Student: The target is a DUF6894 domain-containing protein from Alphaproteobacteria, possibly just one domain of it: MNRFYFHIVDGQFVRDEEGQEFPGLEEAKAEAIAAARSIMREAIWAGRLPLNEGIQITDGNGTVLMTVPFRDAITIEE

The starting nanobody is: QWQLVESGGGLVQAGGSLRLSCTASGFSVSENFVGWYRQTAGNEREWVAWISVAGNIDYADSVKGRFTISRDNAKNTVYLQMNSLKPEDTAVYYCAALVFNPDTGILRRYWGQGTPVTVSS

The predicted pose of the binder on its target:
């Protein structure tokens, strides 16, 4: 289990100071996708579509492991 | 089956008013993001106004102060009140809804068929 940190980036910056433990990066990525969808639901409810924002996953040293843009967490169908 | 039907378009003289209606079936306008777009020949659809589930409202700069969006939940209808109309407001007006499923991540936009508005000099 490693501790991962989920920061909101590329529009506003919101640091995750608590973090959460997962077996690996794949599980942390799945959590970032779910969090992005939850943020998008709340944004859409309020009348916003912040596709350029995302979640940056870091380790405890602040090393960036990946970034999940909100646009990659959703599928837009016309 | 989800549908949006616009009505209320027509011919009006410059300075006049029209009220457009967008009636939804299959879903509730009170639980989904609804907005108006317009399209002139040969151009992309231009955003005009939004009303969110929370009731937040925004307008394109070109229509601020002249157009008002509102919602009647009992009639499942969103309105666009268009005042002080100008010839440049001539377009086909479309209603659209954004429906988001957070479990699947699918965001779907539904369009109506459009209602034409002509503003004469």
């Amino acid at each position: 289990m490693n501790r991962f940190y989920f920061h909101i980036v590329d529009g506003q910056f919101v640091r995750d100071e608590e973090g959460q433990e997962f077996p690996g990066l794949e599980e942390a990525k799945a959590e970032a996708i779910a969090a992005a969808r939850s943020i998008m639901r709340e944004a859409i409810w309020a009348g916003r579509l912040p596709l350029n924002e995302g979640i940056q996953i870091t380790d405890g040293n602040g090393t960036v492991l990946m970034t999940v843009p909100f646009r990659d967490a959703i599928t837009i169908e016309e | 089956q989800w549908q949006l039907v616009e009505s209320g378009g027509g011919l009006v003289q410059a300075g006049g008013s029209l009220r457009l209606s967008c009636t939804a079936s299959g879903f509730s306008v009170s639980e989904n993001f609804v907005g108006w777009y317009r399209q002139t020949a040969g151009n992309e659809r231009e955003w005009v106004a939004w009303i969110s589930v929370a009731g937040n409202i925004d307008y394109a700069d070109s229509v601020k102060g002249r157009f008002t969006i509102s919602r009647d939940n009992a009639k499942n209808t969103v309105y666009l009140q268009m005042n002080s109309l100008k010839p440049e407001d001539t377009a086909v007006y479309y209603c659209a809804a954004l429906v988001f499923n957070p479990d699947t991540g699918i965001l779907r936009r539904y369009w109506g068929q459009g209602t034409p508005v002509t503003v004469s000099s």

How does it sit on the target?

Tutor: Mainly through two loops. Numbering each chain sequentially, rather than by an antibody scheme, CDR2 hydrogen-bonds to the backbone of target Trp45 and Ala46 at the end of a helix. CDR3 sets Phe100 against that helix, then pairs backbone to backbone with the target strand at Thr75 and Glu77. All structures and binding outcomes here are computed, and none is measured.

Student: The first candidate is P102E/R109I. Pro102 rests on target Arg41, while Arg109 bonds to the backbone of target Glu77 and forms a salt bridge with Glu78. Should these mutations be avoided?

Tutor: No, they boost predicted binding, and this becomes the template, the design that later candidates build on. Glu102 forms a salt bridge with target Arg41, hydrogen-bonds to Ser38 and touches Arg37. Ile109 keeps the backbone bond and lies against target Ile76 and Glu78. An acid plausibly suits the basic helix, and a hydrocarbon suits Ile76, but their contributions cannot be separated.

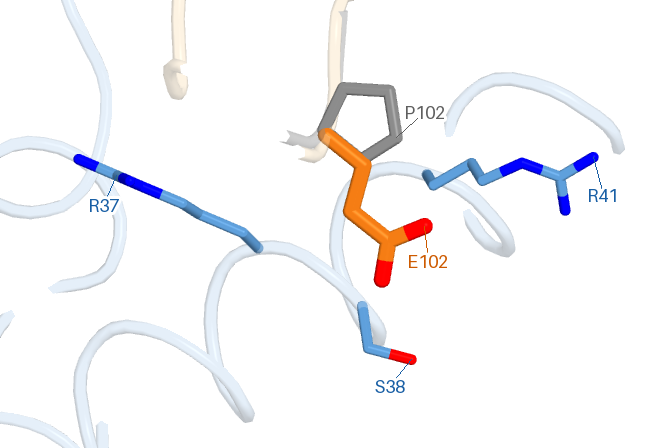
P102E beside target Arg37, Ser38 and Arg41, with the old side chain gray, the new one orange and target residues blue. Only one of the repeated predictions is pictured each time, with dashes for its possible hydrogen bonds; the text counts only contacts that most of the models share.

Student: In G105L/I109V, Gly105 starts with a backbone bond to target Thr75, and Ile109 touches Ile76 and Glu78. How does this rank against the template?

Tutor: Below it in predicted binding. Leu105 reaches target Arg37, Arg41 and Ile74, while the binder's Phe100 loses Arg37 and Met40, so leucine may compete for space. The shorter Val109 misses target Ile76.

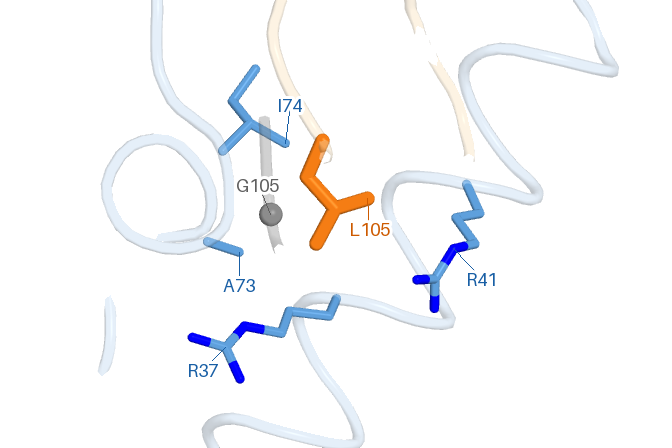
G105L with target Arg37, Arg41, Ala73 and Ile74.

Student: Ala54 lies on target Trp45, and Phe100 nestles among target Arg37, Met40, Arg41, Ile44 and Ile74. Does A54V/F100V leave affinity intact?

Tutor: No, predicted affinity drops sharply, and no reliable binding arrangement emerges. Valine probably cannot fill the space the ring occupies, though the mutation at 54 may also contribute.

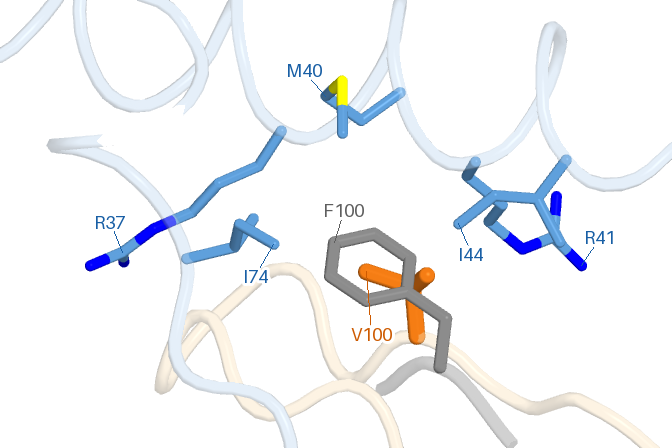
F100V with target Arg37, Met40, Arg41, Ile44 and Ile74.

Student: G105E/I109F replaces the glycine bonded to target Thr75 and the isoleucine against Ile76. Is it positive, negative or null for affinity?

Tutor: Strongly negative, by prediction. The complex is too uncertain to read contacts from. Position 105 may have little room for a side chain, but neither mutation is tested alone.

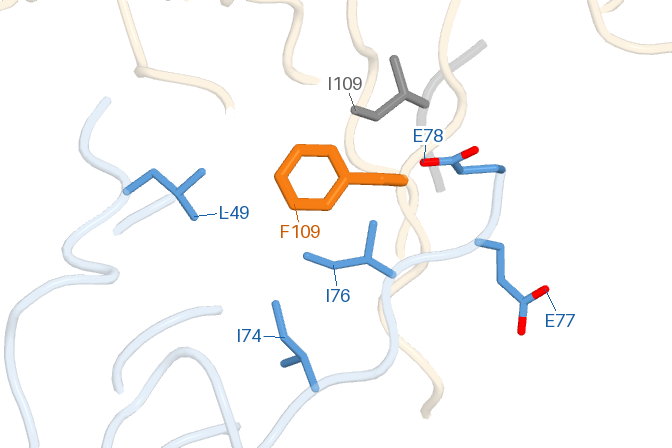
I109F with target Leu49, Ile74, Ile76, Glu77 and Glu78.

Student: F100W/D103W changes the ring beside target Met40 and Ile44, and the aspartate whose backbone bonds to Arg37. Is binding diminished?

Tutor: Yes, predicted binding is greatly diminished. Trp100 keeps the same neighbors, but Trp103 only grazes target Arg37, and the binder's Glu102 loses its Arg37 contact and Ser38 hydrogen bond. The added bulk may unsettle the loop.

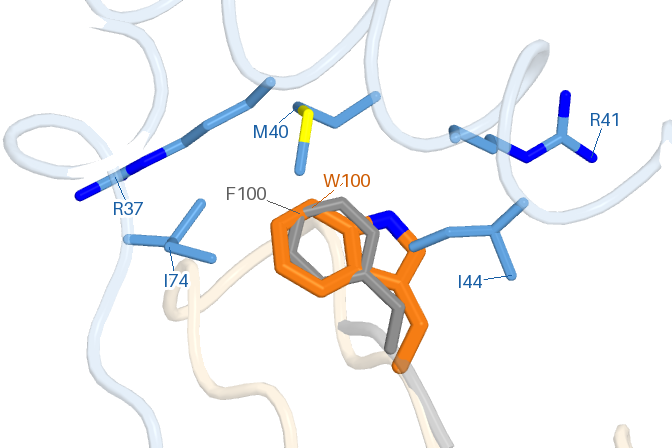
F100W among target Arg37, Met40, Arg41, Ile44 and Ile74.

Student: Asp103 has that backbone bond to target Arg37, which Thr104 hardly reaches. Should D103E/T104R be avoided?

Tutor: Not necessarily; it is predicted to be about neutral, and the template stays. Glu103 keeps the bond and Arg104 remains peripheral, although Glu102 loses its hydrogen bond to target Ser38. Neither mutated side chain does much at the interface, which may explain the tolerance.

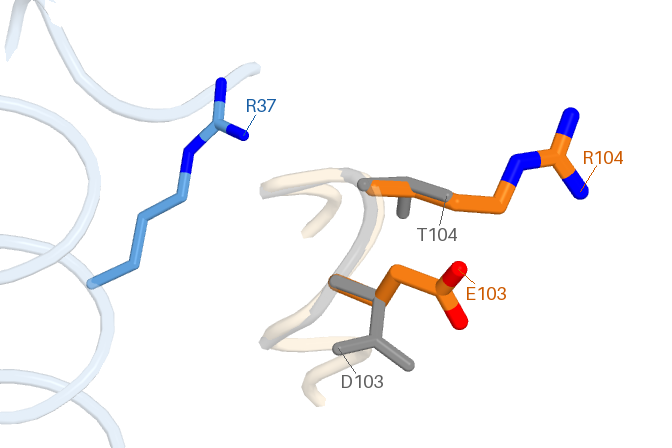
D103E/T104R near target Arg37.

Student: Ser52 bonds to the backbone of target Trp45 and touches Ala46, while Ile109 lies along the target strand. Where does S52N/I109R rank?

Tutor: Far below the template in modelled binding. Asn52 bonds to both Trp45 and Ala46, but Arg109 scarcely meets target Glu77, and the binder's framework Trp111 loses its hydrogen bond to Glu78. Loosened strand pairing may outweigh the extra CDR2 bond.

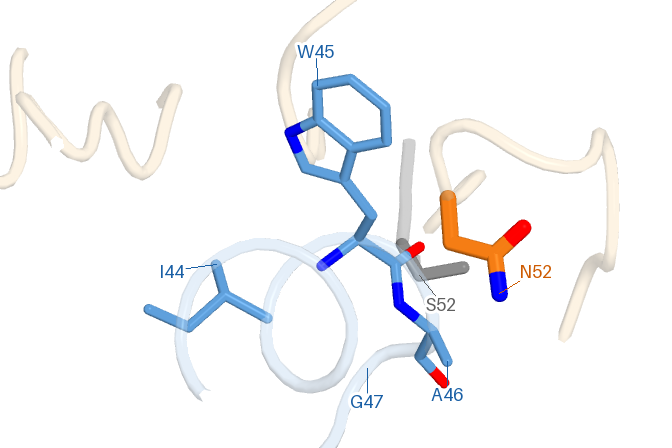
S52N with target Ile44, Trp45, Ala46 and Gly47.

Student: Val53 rests on target Trp45 and bonds to its backbone, and Ile109 covers Ile76 and Glu78. Does V53I/I109N preserve affinity?

Tutor: No, computed affinity drops. Ile53 makes the same contacts as valine. Asn109 retains only the backbone bond to target Glu77, and the binder's Trp111 again lets go of Glu78. A small polar side chain seems a poor partner for Ile76.

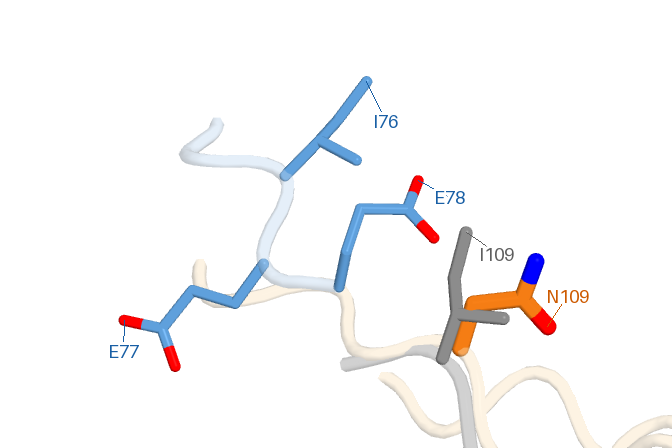
I109N with target Ile76, Glu77 and Glu78.

Student: Glu102 bonds with target Arg41 and Ser38, and Ile106 leans on target Glu77. How would you rate E102Q/I106R for affinity?

Tutor: Negative, according to the prediction. Gln102 stays against the helix without the salt bridge or hydrogen bond, while Arg106 gains a salt bridge to Glu77. The new charge pair apparently fails to repay what is lost.

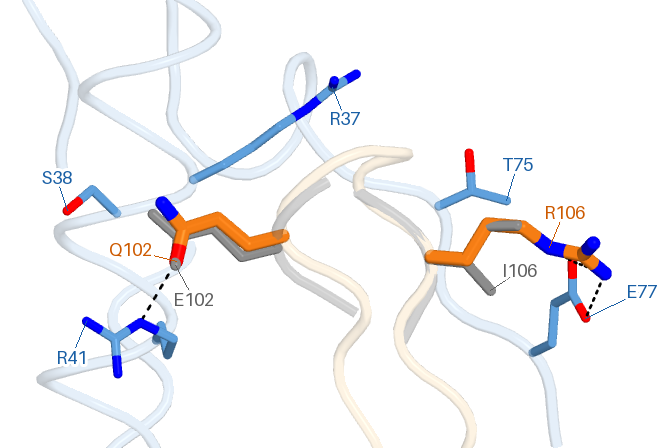
E102Q/I106R with target Arg37, Ser38, Arg41, Thr75 and Glu77.

Student: Thr104 just brushes target Arg37. Leu107 contacts target Leu49, Ile74 and Ile76, with backbone bonds to Thr75 and Glu77. Does T104E/L107T diminish binding?

Tutor: Yes, severely in the prediction, and the nanobody has no dependable placement. My inference is that the smaller, polar threonine cannot replace leucine on that hydrophobic patch, though the pair does not isolate it.

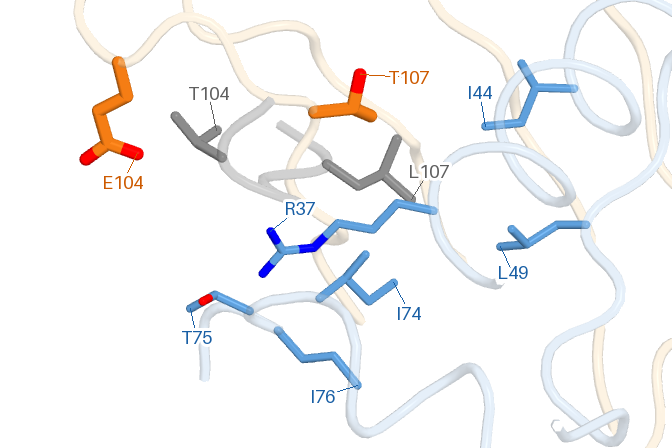
T104E/L107T with target Arg37, Ile44, Leu49, Ile74 and Ile76.

Student: V53G/I109Y replaces the valine on target Trp45 and the isoleucine on Ile76 and Glu78. Is that one to avoid?

Tutor: No, predicted binding improves, and it becomes the template. Both positions keep their backbone bonds. Gly53 gives up the packing against Trp45, Tyr109 touches Glu78 but not Ile76, and the binder's Leu107 trades target Ile74 for Ile44. These contacts do not explain the gain.

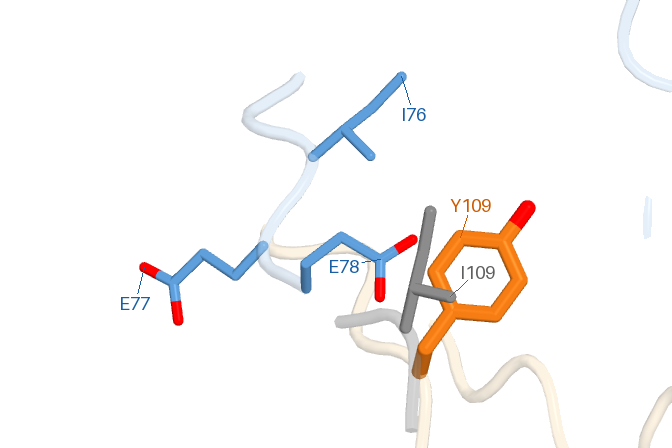
I109Y with target Ile76, Glu77 and Glu78.

Student: Ala54 touches target Trp45 and bonds to its backbone, whereas Leu98 has no lasting target contact. How does A54V/L98Y rank against the new template?

Tutor: Far below it in expected binding. Val54 keeps alanine's contacts and adds target Ala46, and Tyr98 still has no steady partner. The contacts offer no clear cause; crowding at 54 or strain within the nanobody is possible.

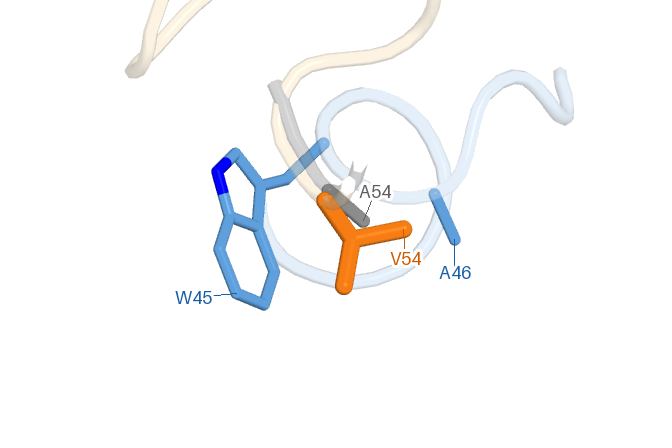
A54V beside target Trp45 and Ala46.

Student: Arg108 forms a salt bridge with target Glu77, while Tyr109 bonds to that residue's backbone and touches Glu78. Does R108K/Y109T leave affinity intact?

Tutor: Yes, predicted affinity is about the same, so the template stands. Lys108 touches Glu77 without the bridge, and Thr109 only skims the target. The backbone of the binder's Ser30 gains a hydrogen bond to target Trp45, which might offset those losses.

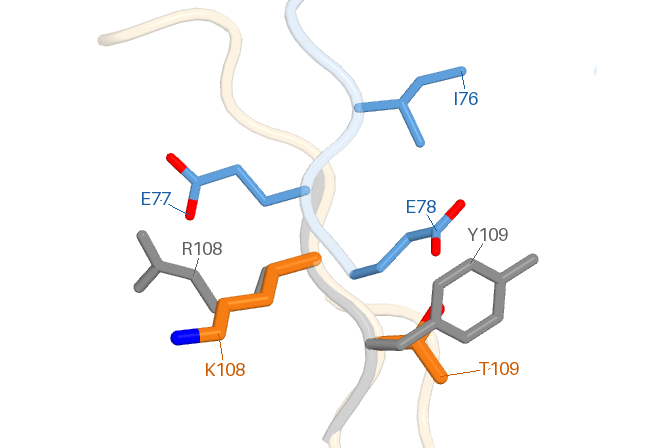
R108K/Y109T with target Ile76, Glu77 and Glu78.

Student: Thr104 sits at the fringe of target Arg37, and Tyr109 lies by Glu77 and Glu78. Is T104E/Y109I positive, negative or null?

Tutor: Positive for predicted affinity, and both mutations enter the template. Ile109 regains target Ile76 and keeps the backbone bond. Glu104 hardly contacts Arg37, so restored hydrophobic packing is the more visible explanation, although longer-range attraction to the arginine could help.

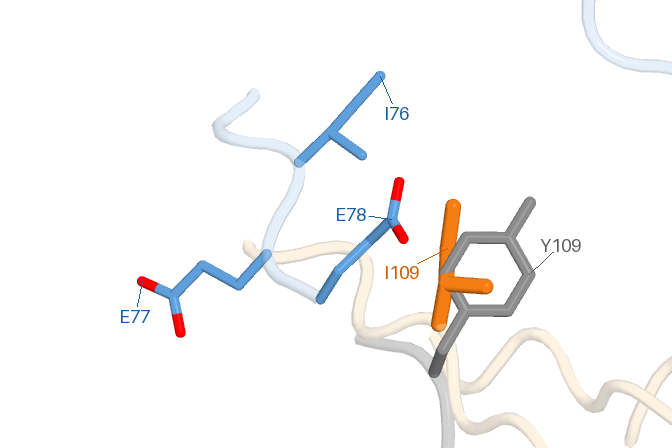
Y109I with target Ile76, Glu77 and Glu78.

Student: Gly53 and Gly105 make backbone bonds to target Trp45 and Thr75, respectively. Is binding diminished in G53S/G105L?

Tutor: Yes, modelled binding is much weaker, and the nanobody shifts. Leu105 keeps its bond and presses on target Arg37 and Ile74, while the binder's Ser52 and Ser53 lose their bonds to Trp45. One or both glycines may provide room or a backbone shape that lets the loops seat together.

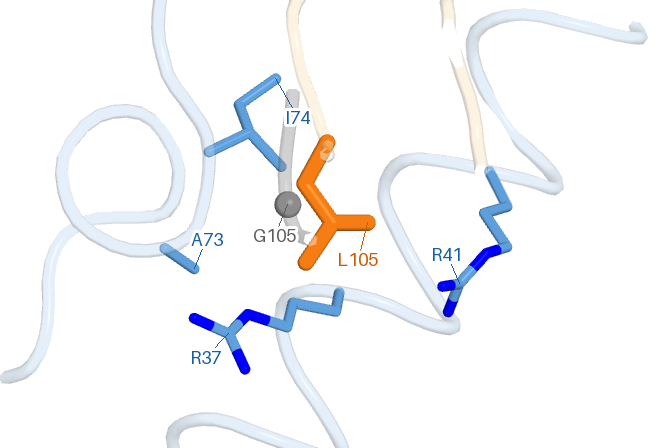
G105L beside target Arg37, Arg41, Ala73 and Ile74.

Student: A54V/F100H changes the alanine on target Trp45 and the ring between the target helix and Ile74. Does affinity hold?

Tutor: No, predicted affinity falls steeply, leaving no trustworthy structure. Histidine is smaller and more polar than phenylalanine and may fit poorly by target Met40 and Ile44. Yet every candidate so far with Val54 also fares badly, so the blame is unresolved.

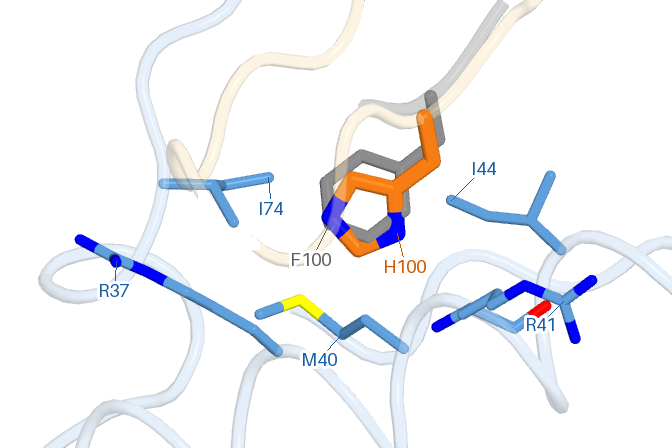
F100H with target Arg37, Met40, Arg41, Ile44 and Ile74.

Student: Asn56 hydrogen-bonds to the backbone of target Ala46, and Ile106 rests against Glu77. Where would you place N56D/I106T?

Tutor: Far below the template in predicted binding. Asp56 nearly loses touch with Ala46, while Thr106 still meets Glu77. Asparagine can donate a hydrogen bond to a backbone carbonyl and charged aspartate cannot, a plausible cause, though threonine may cost something too.

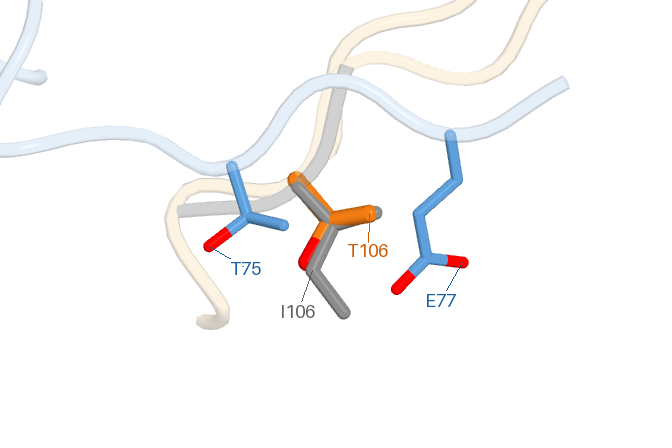
I106T with target Thr75 and Glu77.

Student: In CDR1, Phe33 touches target Gly47, and Phe100 occupies its usual site on the helix. Does F33P/F100Y keep affinity intact?

Tutor: No, computed affinity drops. Pro33 touches target Ile44 instead. Tyr100 keeps most of the ring's neighbors but exchanges packing on target Arg37 for a hydrogen bond to its backbone. Burying a hydroxyl may be costly, or proline may distort CDR1.

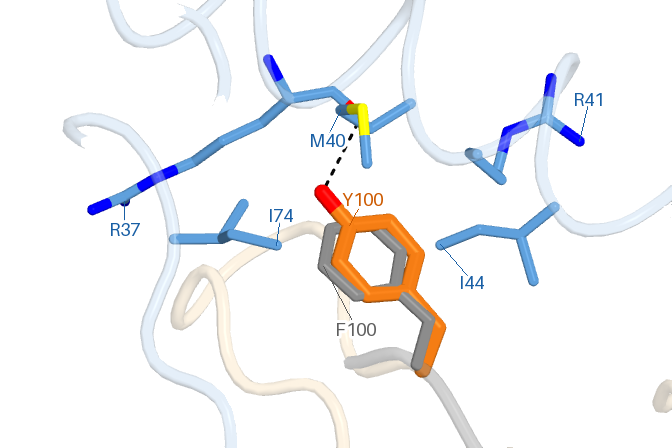
F100Y among target Arg37, Met40, Arg41, Ile44 and Ile74.

Student: F100Y/I109T alters the ring beside target Met40 and Ile44, and the isoleucine on Ile76 and Glu78. How do you rate it?

Tutor: Strongly negative for predicted affinity, with no credible bound arrangement. Each substitution appears earlier in a candidate that still docks, so adding polarity at both hydrophobic contacts together may be the problem.

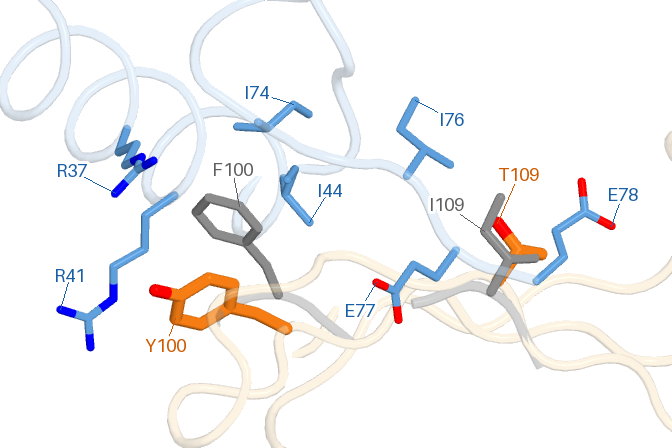
F100Y/I109T laid onto the template's pose, with target Arg37, Arg41, Ile44, Ile74, Ile76, Glu77 and Glu78.

Student: Which design is best overall?

Tutor: The template carrying V53G/P102E/T104E/R109I. It has a confidently modelled interface and is predicted to bind far better than the start. Its sequence is: QWQLVESGGGLVQAGGSLRLSCTASGFSVSENFVGWYRQTAGNEREWVAWISGAGNIDYADSVKGRFTISRDNAKNTVYLQMNSLKPEDTAVYYCAALVFNEDEGILRIYWGQGTPVTVSS

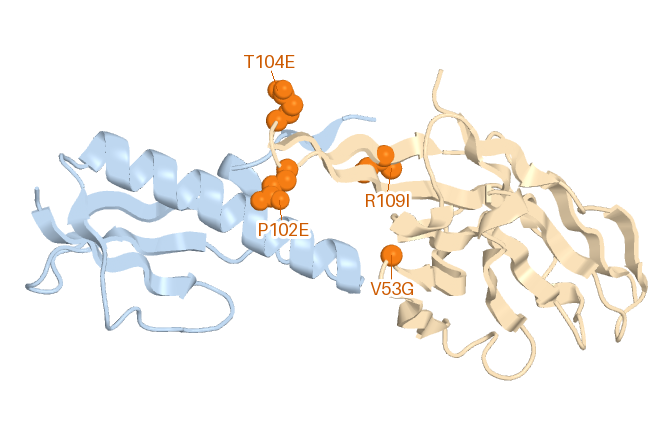
The whole final complex, with the target pale blue, the binder pale orange and side chains that differ from the start as orange spheres.

Student: So what does this target want from a binder?

Tutor: The predictions favor a CDR3 that pairs with the target strand through the backbones of 105, 107 and 109 and supplies well-fitted hydrophobic side chains. That means Phe100 against target Met40, Ile44 and Ile74, Leu107 against Leu49 and Ile76, and preferably Ile109 against Ile76, though tyrosine there also appears in an improved candidate. They favor an acid at 102, facing target Arg41. In CDR2, they favor compact Ser52, Gly53 and Ala54 around target Trp45, with Asn56 bonding to Ala46.

Position 104 seems to accept either charge, and conservative changes at 103 and 108 appear tolerated. The predictions argue against replacing Phe100, enlarging Gly105 or Ala54, making 107 polar, or putting an acid at 56. Because the mutations come in pairs, each of these preferences remains an inference.